Biochemist: A lone tryptophan sits in a helix at the binding site of our target, an anti-sigma factor antagonist from Micromonospora.

The target sequence is: MSVVGARFVVMGQREDRFHVEISVDDHVVDVRATGEVDIATVAAFRSALWSAPARPVLRLDLSGVRVLSAAGVRALVAAHLRIRARGGELVLLRPDPVVVRVLRATGLHRVIPIVDPCADRELVAC

The starting nanobody, numbered sequentially along its chain, is: QVQLQESGGGLVQAGGSLRLSCAASGSISNIVITDWDRQAPGKQRELVATISHLGIIDYADSVKGRFTISRDNAKNTVYLQMNSLKPEDTAVYYCNAPKLIGDDGEETYWGQGTQVTVSS

Predicted structure:
């Protein structure tokens, strides 16, 4: 019997501008970010990513992120490098088209995998 | 700028308990996680337990159910309660903490370690 990992929903500081939910499983950590990632909120964004336990995959759901500033891009690079140093892989889920444009303009789309599960023809639950 | 001080190690019989403390002082803002690692003679250092300022906790499989990590924010101290100790738990235990610097940097601080010896 495989051991089922513990799941947490951790509510960081709640502000109108930014919040995060974290769920931990044996092989995956899911982080869902919502709101704006800019100079005023990047500390909370980084704290959430750094708080995630090491797992083979960290899936960062960006579907609720409306703004990703230069500070947010730098935080993503730092998180990517840290996660790889710990033996894991960062994967970005469902970034809004505005965020995709930023990721493409900075070249991060070539470095960090971007996945949209809802676009899968096999219709896995969204 | 950050000082981490471990205490609580010692010699204990198998099946016994110890509580380790990691007290943080200095410029401790933006420390977002604290880890306990251990290094046994002839072995690589391994992560034992982690606690974040958000309350997220993780354990190595080898200590789950026996060890409990906790934090007292008023004292800036992280604890590792070690129960049902086994000779395999013999090691030097280190606490460490990354401090977030600026938008994208970090510095990791380590304590000097505390010896735990579990005799059969």

Structural biologist: All structures and binding effects here are computed and would need confirming by experiment.

Biochemist: The first step is D58N+I101L+D103E. Nanobody D58 touches target P53 and forms a salt bridge with R55, I101 grazes target R46, and D103 touches target A71 and pairs with R74. How should it rank against the start?

Structural biologist: Far below in predicted binding, so the start remains the incumbent. No reliable pose emerges, and no single edit can be blamed.

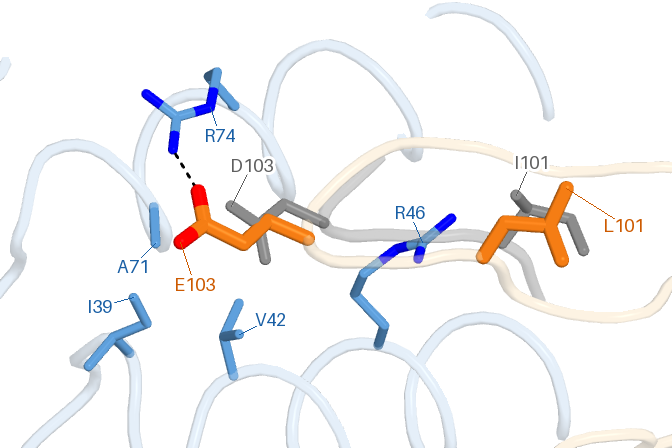
D103E+I101L near target R46, A71 and R74, with old side chains gray, new ones orange and target residues blue. Only one of the repeated predictions is pictured each time, with dashes for its possible hydrogen bonds; the text follows the consensus of the predictions, so the two can differ.

Biochemist: Nanobody T34 has no steady contact, H53 brushes target S47, and L54 rests against target V10 and S51. Does T34M+H53N+L54F improve binding?

Structural biologist: No, predicted binding is much worse, with no dependable pose. Phenylalanine may be too bulky there, though that edit isn't isolated.

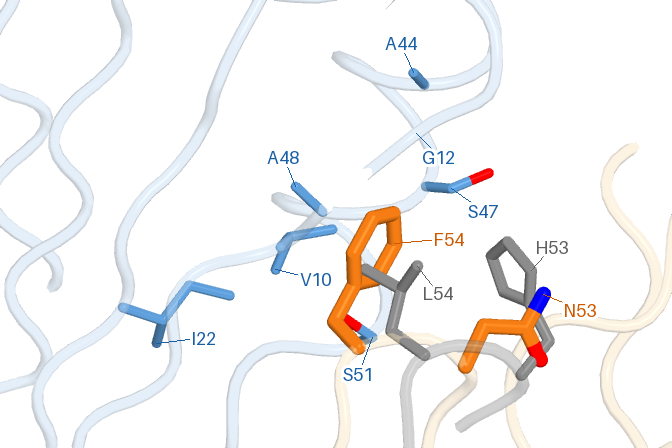
L54F+H53N near target V10, S47 and S51.

Biochemist: Does I33E+E106D do anything at all? I33 skims target W50, S51 and R82, while E106 hydrogen-bonds to that tryptophan, W50.

Structural biologist: Yes, it greatly weakens modelled binding and leaves the placement uncertain. The shorter aspartate might not reach the tryptophan.

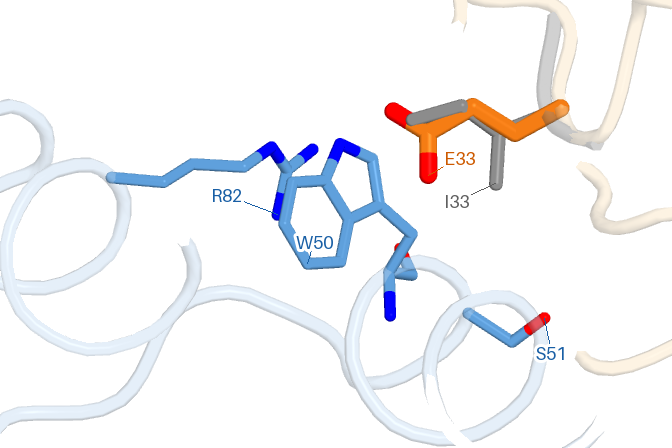
I33E, overlaid on the earlier pose, near target W50, S51 and R82.

Biochemist: V32 leans on target S47, L100 on target R46 and W50, and D103 pairs with target R74. Would you expect V32Q+L100D+D103W to bind less well?

Structural biologist: Yes, far weaker binding is expected, without a trustworthy pose. Putting a charge where leucine covered an aromatic ring could be costly.

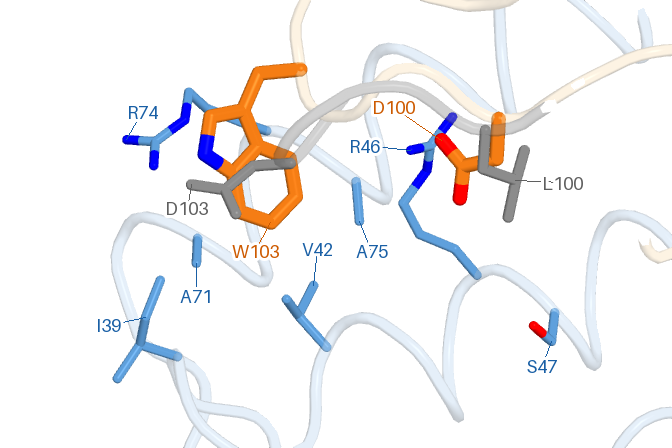
D103W+L100D, overlaid on the earlier pose, near target R46, A71 and R74.

Biochemist: In CDR2, H53 brushes target S47, L54 and I56 share target V10 and S51, and I56 also reaches target I22 and P53. Where does H53F+L54F+I56T rank?

Structural biologist: Far below the incumbent in the predictions, with no settled arrangement. Threonine may cover that largely nonpolar patch poorly.

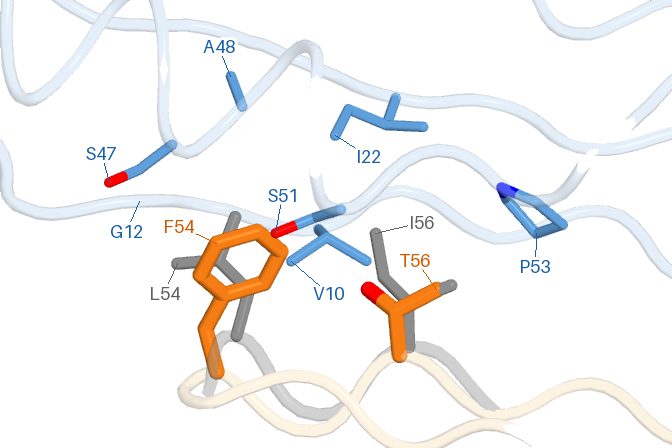
L54F+I56T, overlaid on the earlier pose, near target V10, I22 and P53.

Biochemist: V32 meets target S47, D104 lies against target R74, and G105 makes a backbone hydrogen bond to target R46. Does V32A+D104N+G105E help?

Structural biologist: No, computed binding is much worse, and the new contacts are uncertain. CDR3 may need glycine's flexibility to fit around the arginine.

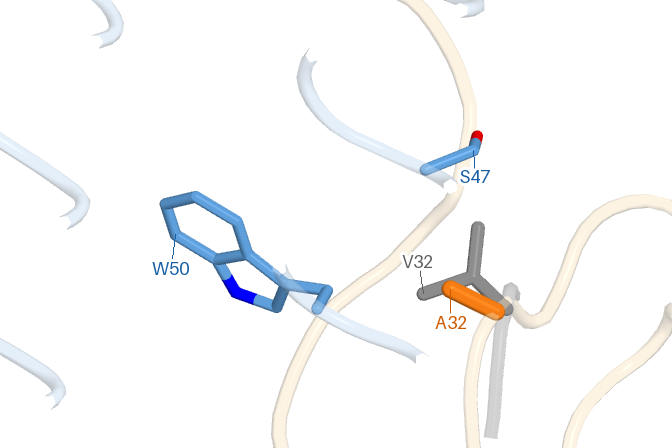
V32A, overlaid on the earlier pose, near target S47 and W50.

Biochemist: Does I56F+G105A+E106D affect binding? I56 covers the patch around target I22, while G105 and E106 hydrogen-bond to target R46 and W50, respectively.

Structural biologist: Yes, predicted binding falls sharply, with no convincing pose. Crowding at either enlarged residue, or the shortened acid, could be responsible.

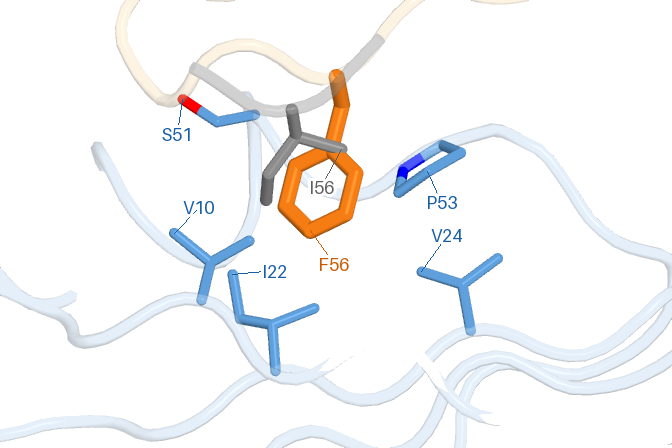
I56F near target V10, I22 and P53.

Biochemist: Should V32T+E106Y bind less well? It alters the nanobody's contact with target S47 and its hydrogen bond to target W50.

Structural biologist: Yes, much weaker binding is anticipated. The pose is unresolved, but tyrosine may not fit where glutamate did.

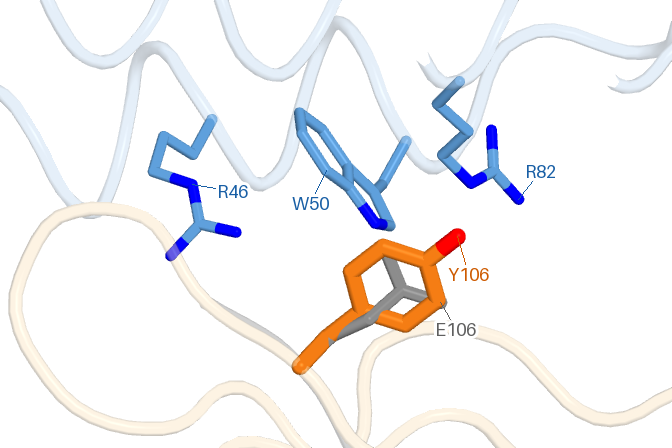
E106Y, overlaid on the earlier pose, near target R46, W50 and R82.

Biochemist: I33 skims target W50, H53 brushes target S47, and D103 pairs with target R74. How does I33P+H53D+D103G rank?

Structural biologist: Far below the incumbent, as modelled, and without a reliable placement. Proline might distort CDR1, though the edits can't be separated.

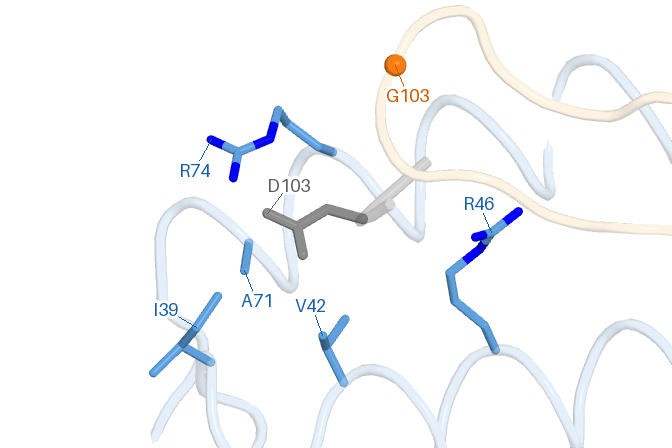
D103G, overlaid on the earlier pose, near target R46, A71 and R74.

Biochemist: L54 touches target V10 and S51, and E106 bonds to target W50. Does L54I+E106D improve binding?

Structural biologist: No, it is predicted to be far worse, with no clear pose. Every variant carrying E106D has fared badly, suggesting that length matters, but that edit never comes alone.

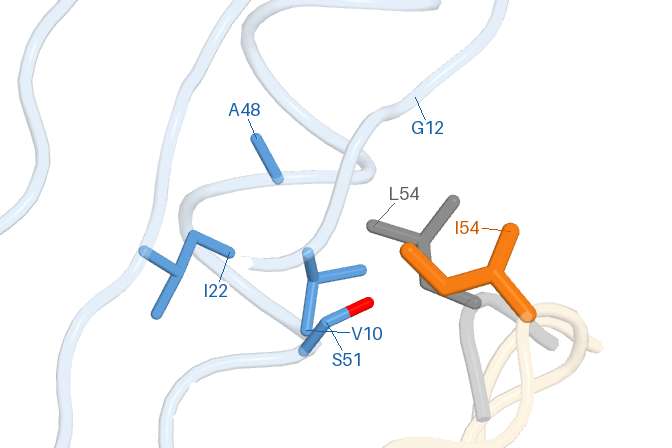
L54I, overlaid on the earlier pose, near target V10 and S51.

Biochemist: Does L100V+D103F+E106G change anything? L100 and E106 both engage target W50, and D103 meets target A71 and R74.

Structural biologist: Yes, computed binding weakens greatly, and no credible pose appears. Trimming both of the tryptophan's partners plausibly leaves it poorly held.

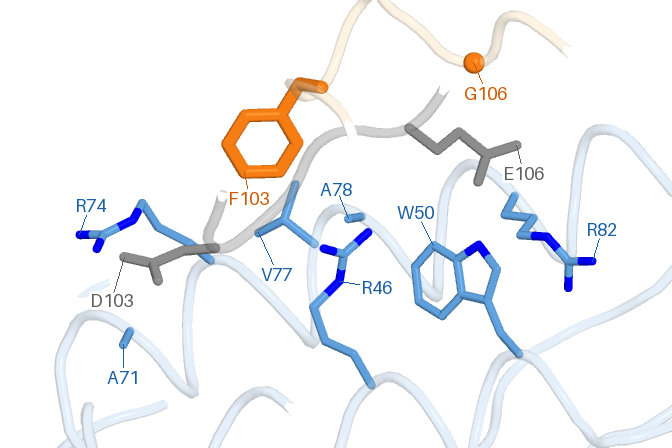
D103F+E106G, overlaid on the earlier pose, near target W50, A71 and R74.

Biochemist: I33 skims target W50, S51 and R82, I101 grazes target R46, and D103 meets target A71 and R74. Would you expect I33S+I101V+D103S to bind less well?

Structural biologist: No, better binding is expected, and it becomes the incumbent. S33 has no steady contact, and V101 still grazes target R46. S103 trades the aspartate's contacts for a backbone hydrogen bond to that arginine. The salt bridge thus seems dispensable, and smaller residues may let the loop settle, though the edits share the credit.

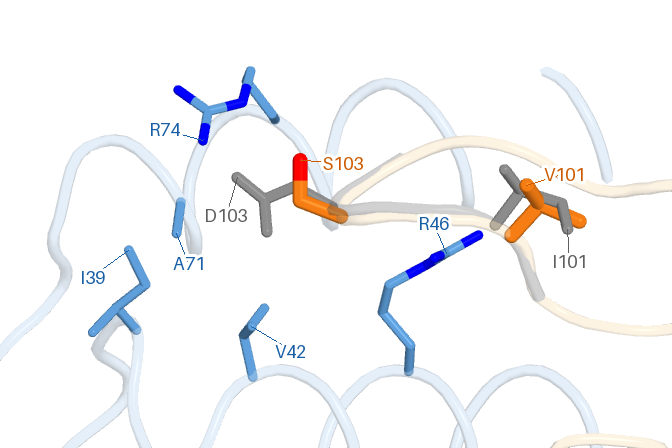
D103S+I101V near target R46, A71 and R74.

Biochemist: On that background, where does D58E+G102S rank? D58 touches target P53 and pairs with R55, and G102 makes a backbone hydrogen bond to target R46.

Structural biologist: Below the incumbent in predicted binding, so it is dropped. All those contacts persist, so they don't explain the decline.

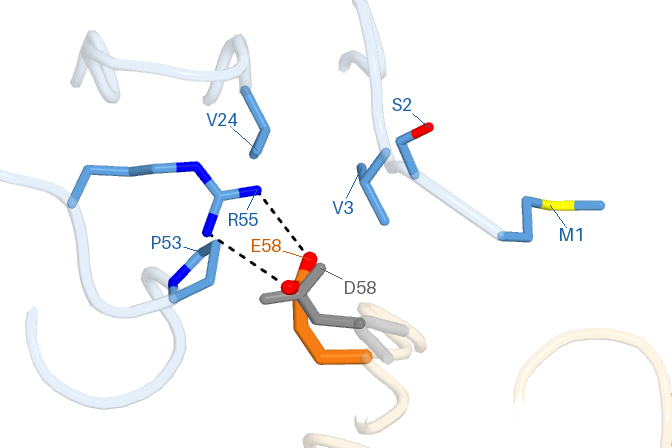
D58E near target P53 and R55.

Biochemist: H53 brushes target S47, and nanobody P98 has no steady contact. Does H53D+P98S improve binding?

Structural biologist: Yes, in the predictions, and both edits are kept. D53 hydrogen-bonds to target S47 and S51, while S98 still makes no steady contact. Nanobody S52 gains a hydrogen bond to target S51, V101 a backbone bond to target R46, and S103 a contact with target A71. A carboxylate suits serine hydroxyls, and removing proline may relax CDR3. H53D also appeared in a much poorer variant, so its companions probably matter.

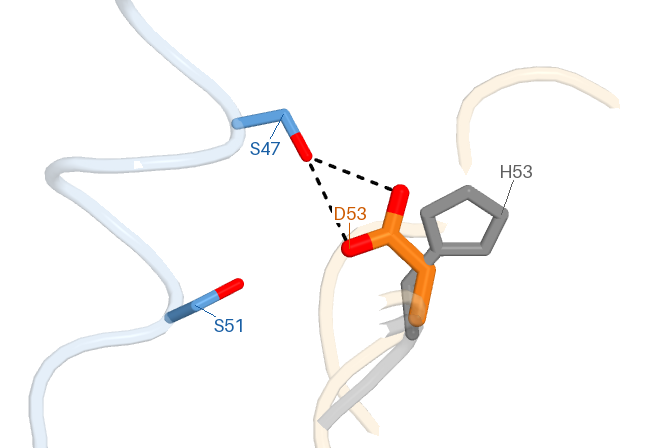
H53D near target S47 and S51.

Biochemist: Does G55E+D58N do anything? Nanobody G55 has no steady contact, and D58 meets target P53 and R55.

Structural biologist: Yes, modelled binding weakens greatly, so the incumbent stays. N58 still touches target P53 but loses the salt bridge, and E55 finds no steady partner. The pose shifts, and I56 comes off target P53. The lost charge pair is a plausible cause, as is replacing a loop glycine.

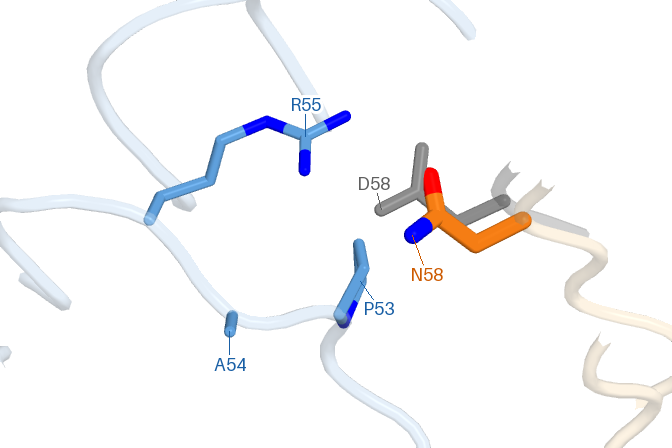
D58N near target P53, A54 and R55.

Biochemist: Which design is best overall?

Structural biologist: The one carrying I33S+H53D+P98S+I101V+D103S, predicted to bind far better than the start, with a confidently modelled interface.

Its sequence is: QVQLQESGGGLVQAGGSLRLSCAASGSISNIVSTDWDRQAPGKQRELVATISDLGIIDYADSVKGRFTISRDNAKNTVYLQMNSLKPEDTAVYYCNASKLVGSDGEETYWGQGTQVTVSS

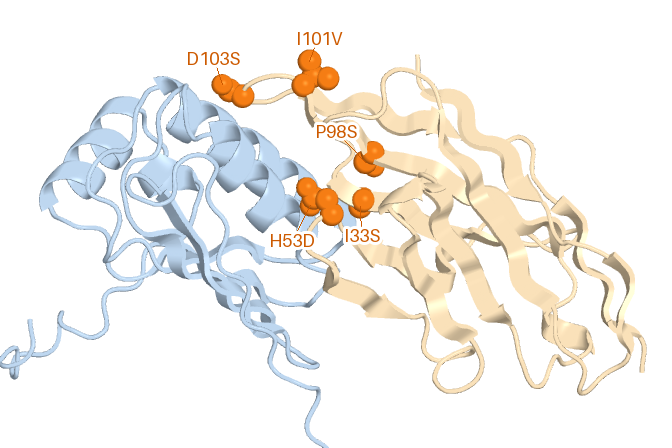
The final complex, with the target pale blue, the nanobody pale orange and side chains that differ from the start as orange spheres.

Biochemist: What does this target want from a binder?

Structural biologist: The predictions favor a CDR3 that holds target R46 through backbone hydrogen bonds from V101, G102, S103 and G105, with the small serine also nestling against target A71, R74 and A75. Target W50 is suited by nonpolar V32 and L100 and the long, acidic E106.

In CDR2, they favor polar S52 and acidic D53 facing the target's serines, aliphatic L54 and I56 against target S51, with I56 extending to target I22 and P53, and aspartate at 58 opposite target R55.

They disfavor variants that put aromatics at nanobody positions 54, 56 or 103, replace the loop glycines, neutralize D58, or alter V32, L100 or E106. Each caution is tentative, because those edits all came in combinations.